# Side-chain edits in a nanobody against ATP synthase F1 subunit epsilon

The target was ATP synthase F1 subunit epsilon: MLVNIINLEKIIYSDETDEAVLPGREGQLTILPHHAPLITLLKKGKIKLRKKGEERLFEIDEGILEVNPKEVNILVTLPANAAH

The starting nanobody, numbered sequentially along its chain, was: QVQLVESGGALVQPGGSLRLSCAASGFTFSMSSMRWYRQAPGKEREWVAGILTAIGKTSYEDSVKGRFTISRDDARNTVYLQMNSLKPEDTAVYYCAKAEFSRGRRPVDYWGQGTQVTVSS

This is the structural model for those sequences.
Amino acid sequence: MLVNIINLEKIIYSDETDEAVLPGREGQLTILPHHAPLITLLKKGKIKLRKKGEERLFEIDEGILEVNPKEVNILVTLPANAAH
Amino acid sequence: QVQLVESGGALVQPGGSLRLSCAASGFTFSMSSMRWYRQAPGKEREWVAGILTAIGKTSYEDSVKGRFTISRDDARNTVYLQMNSLKPEDTAVYYCAKAEFSRGRRPVDYWGQGTQVTVSS
Repeated sequence: MLVNIINLEKIIYSDETDEAVLPGREGQLTILPHHAPLITLLKKGKIKLRKKGEERLFEIDEGILEVNPKEVNILVTLPANAAH
Repeated sequence: QVQLVESGGALVQPGGSLRLSCAASGFTFSMSSMRWYRQAPGKEREWVAGILTAIGKTSYEDSVKGRFTISRDDARNTVYLQMNSLKPEDTAVYYCAKAEFSRGRRPVDYWGQGTQVTVSS
């Protein structure tokens, strides 16, 4: 599935991804390919992306998740003093 | 289709103030990362400020913190850049931008045509 992460400055991630684990406002969310459409708020925490056994972590302050049939869009702010 | 139209650029004296506007259409404004960039002659475009419209959070390039304020009017689908204490080094073409999602492809930035800000005596 295509996963896009965009912050206040730039597009920080865009790639085919096998699994996304996100800090949803109502609890942890796991997004897999063909997940049902969803729009929800994200709270402070870490986004974990897995591609072919490799993991990437993105620390966020807050944001919003949109899942649609074509892609997963994640609009976020970064924590103060976090590295880009 | 996405449209971004900047306005409000002018010639101002050092220490002056100016308010830029970006009228936006053709996308869901409340679900956007809206940004201001600027490009001085002979330089690369640089990010100035951004806002997540859904949650109202903002961030600024260090050189403009305390002088510039990004804001929005959701009823008018408009983003503003209030620029105070302007300096000659703020002279640039200012662009409003957003990321445009291409279904099944890497997103690309969509840009307005720009508005010229000139700070000189």

All structures and binding outcomes described here were computed, and none was measured.

## S59R

In silico, the S59R mutant's affinity improved over that of the starting design. In the binder's CDR2, S59 had simply rested against target L8. Arginine kept that contact, formed a salt bridge with target D61, hydrogen-bonded to the backbone of target L78 and packed against target H84. Elsewhere on the binder, W47 also reached H84, and K57 paired with D61.

A long side chain ending in a positively charged hydrogen-bond donor probably suited this acidic patch, which serine was too short to reach. The edit was carried forward, and this mutant became the parent, the design on which further edits were made.

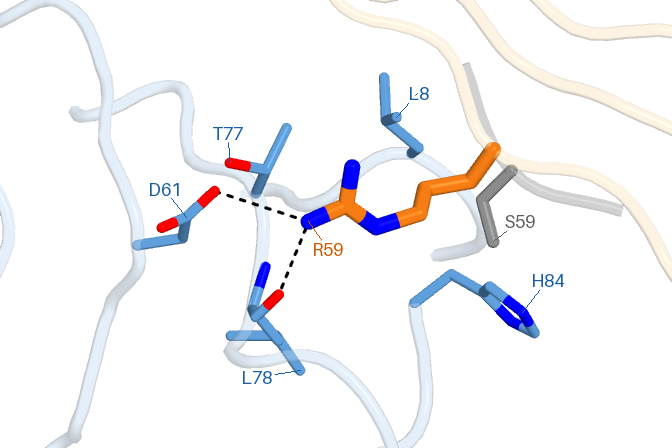
S59R is shown with the old side chain in gray, the new one in orange, and target L8, D61, T77, L78 and H84 in blue. Dashes in these pictures mark polar contacts in a single prediction; a bond that most other predictions lack is treated as absent in the text.

## G104K

With G104K in the binder's CDR3, predicted affinity decreased sharply relative to the parent. G104 had made a backbone hydrogen bond to target E71. Lysine might in principle have paired with that glutamate, but the mutant could not be placed reliably on the target. Glycine fits tight spaces and backbone conformations that other residues disfavor, and the loop may have needed either property.

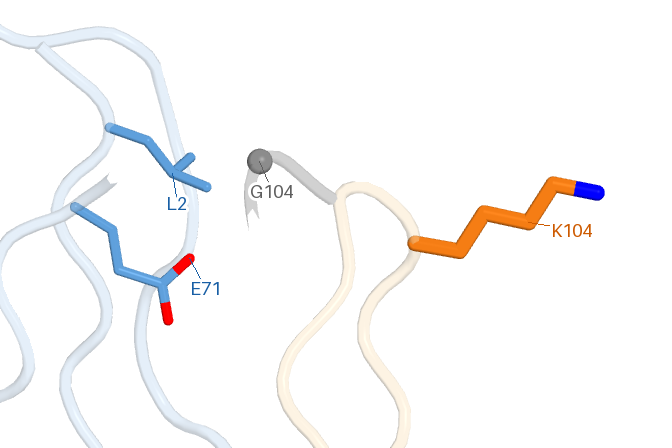
G104K is laid onto the parent's pose beside target L2 and E71.

## G104S

Against the parent, the G104S mutant lost heavily on computed affinity. Again no dependable pose emerged, leaving the fate of the hydrogen bond to target E71 unknown. Because small, neutral serine also fared badly, lysine's length and charge were unlikely to be the whole explanation. Together, the two mutants suggested a need for glycine itself.

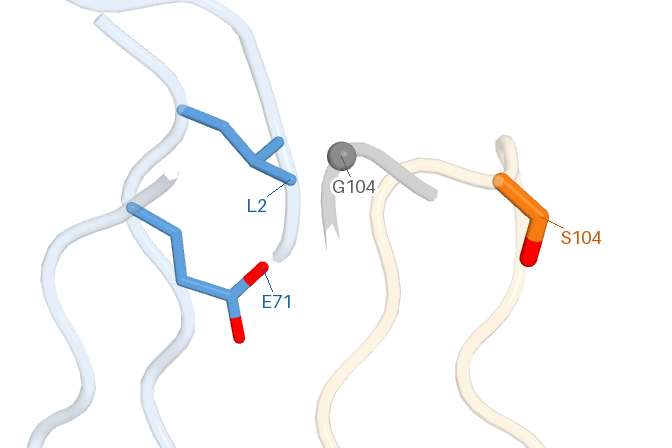
G104S is superimposed on the parent's pose with target L2 and E71.

## G50K

The modelled affinity of the G50K mutant declined steeply relative to the parent. Binder G50, in CDR2, had only grazed target L8, and the lysine mutant had no well-defined binding mode. Since binder L52 and R59 already packed around L8, a long, charged side chain may have found no room there. A residue with little contact need not mark an empty space.

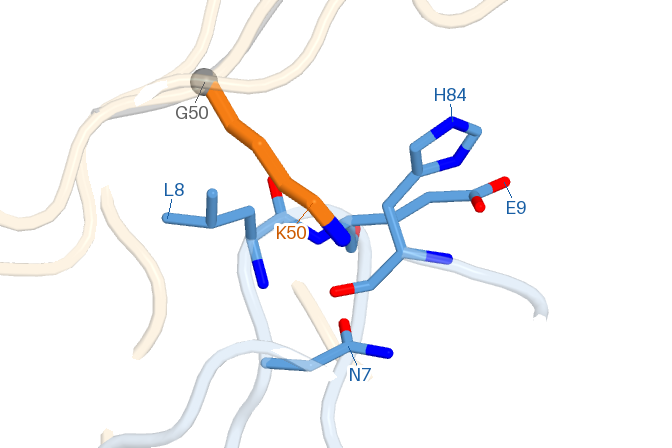
G50K is laid onto the parent's pose near target N7, L8, E9 and H84.

## M31V

With M31V in CDR1, the binder's expected affinity fell far below the parent's. M31 had lain against target I64, a hydrophobic strand residue, whereas the mutant's placement was too uncertain for contacts to be assigned. Valine is also nonpolar, but it is shorter and branches close to the backbone. Methionine's reach and flexibility may therefore have mattered as much as its hydrophobicity.

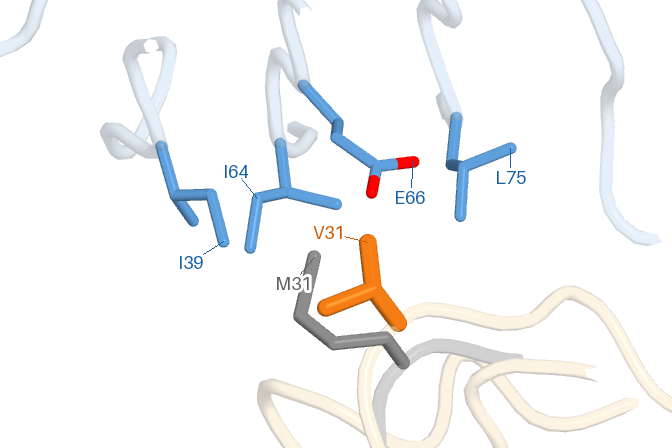
M31V is shown with target I39, I64, E66 and L75.

## D109G

Compared with the parent, the D109G mutant lost by a wide margin on predicted affinity. Binder D109, in CDR3, had made only marginal contact with target I11, yet its replacement left no convincing complex. So light a contact did not explain the loss. Removing the carboxylate or loosening the backbone may have disturbed the loop's shape.

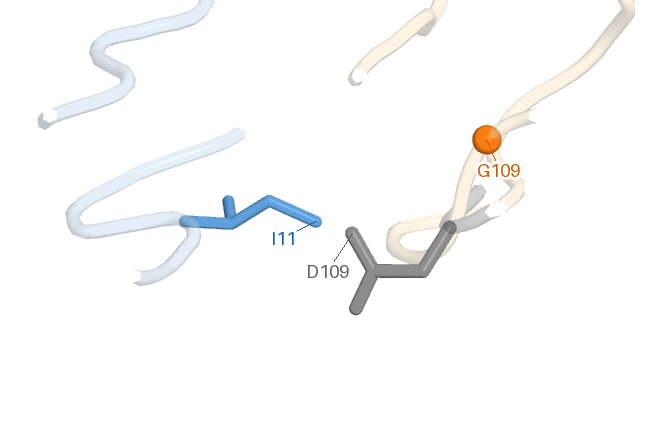
D109G is shown beside target I11.

## R35F

In silico, the R35F mutant's affinity dropped far below the parent's. Binder R35, in CDR1, had hydrogen-bonded to the backbone of target N7 and stretched along target L8, E9 and K10. No trustworthy pose was obtained with phenylalanine. Its rigid ring could supply neither the hydrogen bond nor a positive charge near E9, and was probably a poor match for this largely polar stretch.

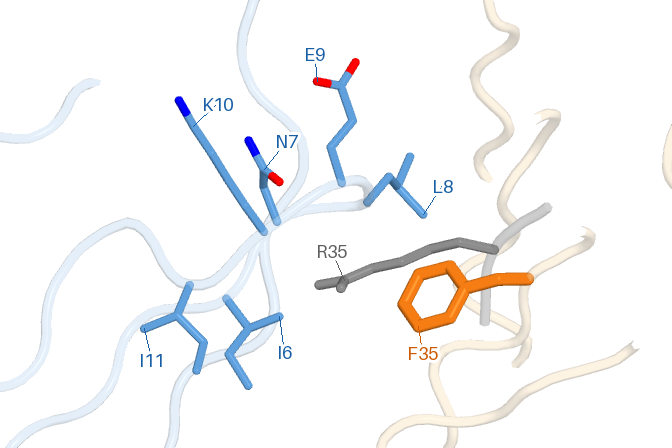
R35F is shown against the target segment from I6 to I11.

## R103P

The binder edit R103P greatly decreased computed affinity relative to the parent. R103, in CDR3, had merely brushed target K70 and E71, and the mutant's position on the target was unresolved. The direct contacts offered little explanation. Proline restricts the backbone and removes its amide hydrogen, which may have distorted the loop next to binder G104, although the loss of positive charge could also have contributed.

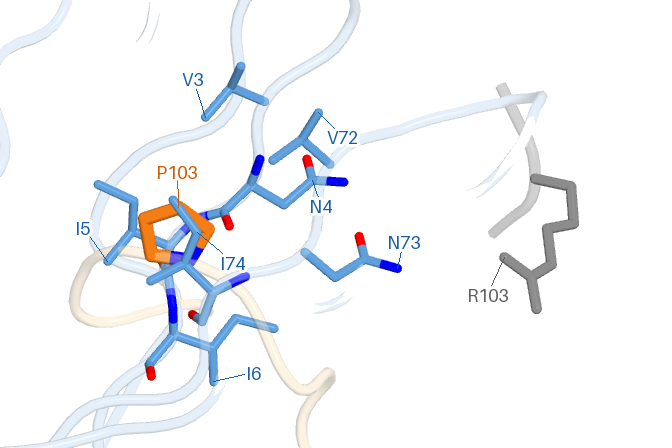
R103P is laid onto the parent's pose, with target V3 to I6 and V72 to I74 drawn.

## F101N

Against the parent, the F101N mutant lost on modelled affinity. The ring of binder F101, in CDR3, had covered target N4, I6, N73 and L75, while asparagine made no persistent contact. Binder W47 also lost its packing with target H84, and binder K57 and R59 lost their salt bridges to target D61.

A small amide apparently could not replace a broad nonpolar face over these strands. The losses outside CDR3 suggested that the ring also helped to seat the whole binder.

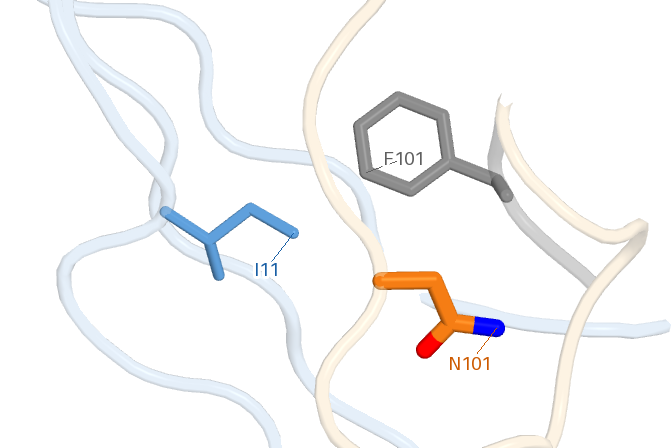
F101N is shown with target I11, with the parent binder laid onto the mutant's pose.

## D109E

The predicted affinity of the D109E mutant improved over the parent's. Where aspartate had scarcely reached target I11, glutamate packed against it. Binder M31 gained contacts with target E66 and N73, and binder I55 with target G63, although binder R59 no longer packed against target H84.

The extra methylene group plausibly supplied reach while preserving the negative charge, and the adjustments elsewhere may have helped too. The mutant, carrying S59R and D109E, became the parent.

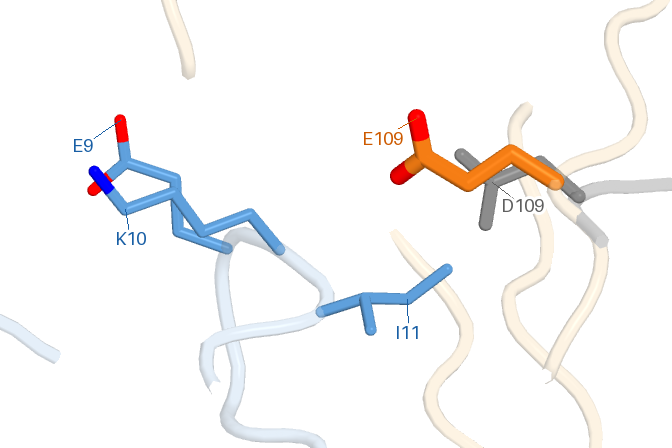
D109E is shown with target E9, K10 and I11.

## R59S

With the reversion R59S on the binder, computed affinity decreased greatly relative to the new parent. Serine still touched target L8, but the salt bridge to target D61 and the hydrogen bond to the backbone of target L78 disappeared. No other contacts changed, which supported the inference that arginine's value lay in these polar interactions. R59 was retained.

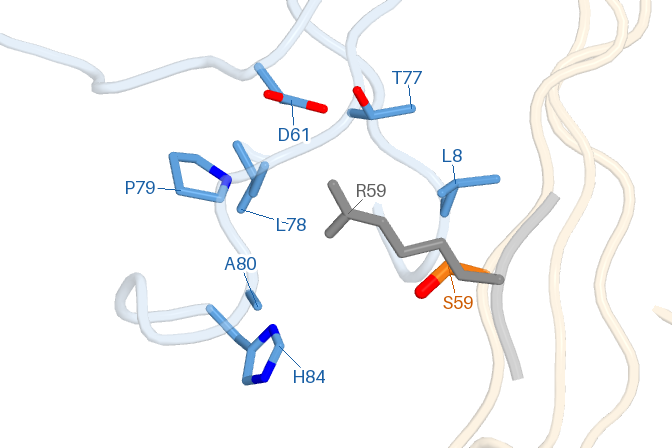
R59S is shown among target L8, D61, T77 to A80 and H84.

## E109L

Set against the parent, the E109L mutant lost on expected affinity. Although leucine is a natural partner for isoleucine, it did not maintain glutamate's contact with target I11. Binder S33 lost its hydrogen bond to the backbone of target N7, and binder R35 lost both its packing and its backbone hydrogen bond at target E9. Binder R59 regained target H84, evidently without making up the difference. The carboxylate may thus have helped indirectly to align the binder on the target's N7 to E9 loop.

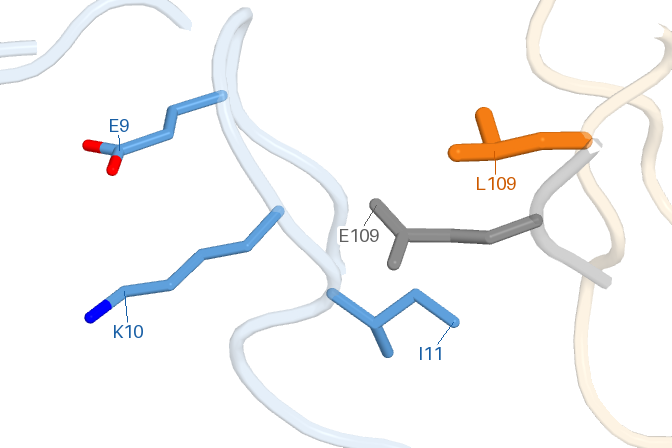
E109L is shown beside target E9, K10 and I11.

## R103G

In silico, the R103G mutant's affinity declined severely relative to the parent. Binder R103 had only skimmed target N68 and E71 in this parent, but glycine, like proline before it, gave no reliable pose. Residues with opposite effects on backbone freedom had now both fared badly. Arginine may have supported a particular loop conformation or offered longer-range attraction to target E71, and the contacts could not distinguish these possibilities.

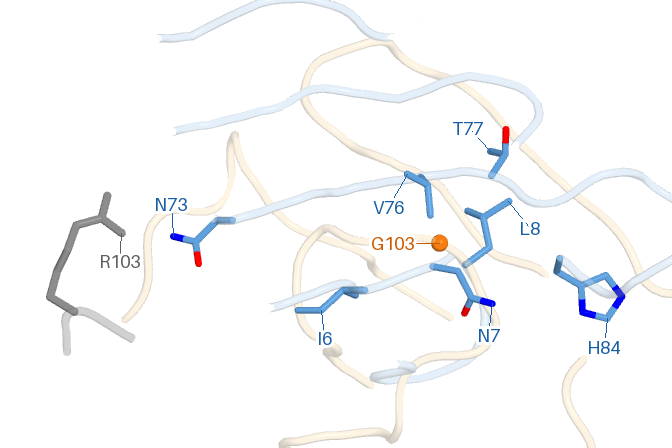
R103G is laid onto the parent's pose, with target I6 to L8, N73, V76, T77 and H84 drawn.

## S102R

With S102R in the binder's CDR3, predicted affinity increased relative to the parent. Serine and arginine alike made only glancing contact with target E71, and nothing changed elsewhere, so the contacts did not explain the gain. Added positive charge near that glutamate was one possible cause, though no salt bridge appeared. The edit joined S59R and D109E in the parent.

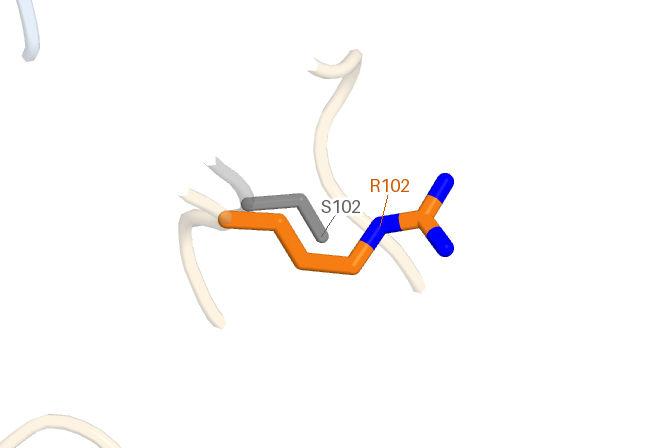
S102R is shown with no target residue close enough to be drawn.

## S33E

Against this parent, the S33E mutant lost heavily on modelled affinity. Binder S33, in CDR1, had hydrogen-bonded to the backbone of target N7, and with glutamate the binding mode became uncertain. A small hydroxyl can approach a backbone closely and donate a hydrogen bond. A bulkier carboxylate cannot donate one, and may also have been repelled by target E9.

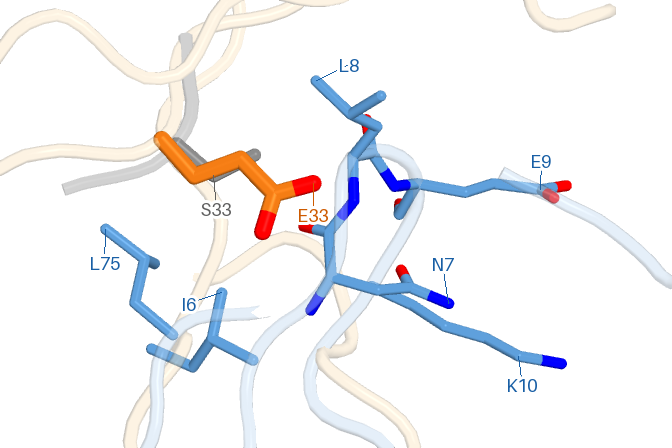
S33E is superimposed on the parent's pose with target I6 to K10 and L75.

## E109Y

The computed affinity of the E109Y mutant fell far below the parent's. Tyrosine nevertheless kept the packing with target I11, hydrogen-bonded to its backbone and reached target K10. Binder W47 and A99 gained packing with target L8 and I11, respectively, and binder K57 gained a salt bridge to target D61.

These richer contacts did not account for the outcome. Glycine, leucine and tyrosine had all removed the negative charge at binder position 109 and all had fared worse than their parents, which pointed to a need for an acidic residue. E109 was retained.

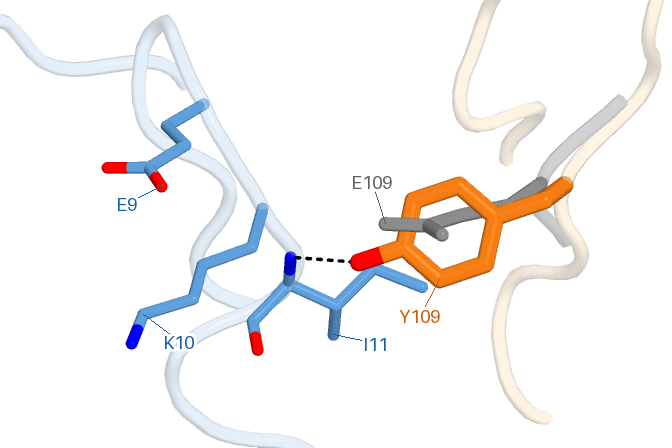
E109Y is shown with target E9, K10 and I11.

## S59R, S102R and D109E together

The best design of the series combined S59R, S102R and D109E. Its predicted affinity was far better than that of the starting design, and its interface was modelled with confidence.

Its sequence was: QVQLVESGGALVQPGGSLRLSCAASGFTFSMSSMRWYRQAPGKEREWVAGILTAIGKTRYEDSVKGRFTISRDDARNTVYLQMNSLKPEDTAVYYCAKAEFRRGRRPVEYWGQGTQVTVSS

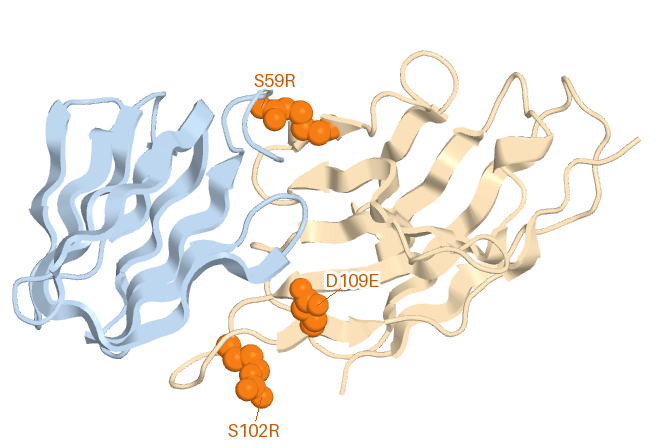
The whole complex is shown with the target in pale blue, the binder in pale orange, and binder R59, R102 and E109 as orange spheres.

## What the predictions favored

The predictions favored a binder that gripped the backbone of the target's N7 to E9 loop through hydrogen bonds from a small S33, a long, basic R35 and the framework aromatics Y37 and W47. Nonpolar side chains covered the neighboring strands: binder F101 lay over target I6 and L75, and a flexible M31 reached target I64. Binder L52, A99 and P107 added packing, although they, like Y37 and W47, were never varied.

Around this core, the favored charges were arginine at binder position 59, facing target D61, and glutamate at 109, beside target I11, while the unvaried binder K57 paired with target E62. Arginine was also preferred at binder positions 102 and 103 despite little direct contact, and glycine at 50 and 104.

The edits to avoid, by these predictions, were those that added side chains at the two glycines, shortened M31 or R59, removed the F101 ring, put an acid at 33 or phenylalanine at 35, placed proline or glycine at 103, or neutralized 109, even in exchange for more contacts.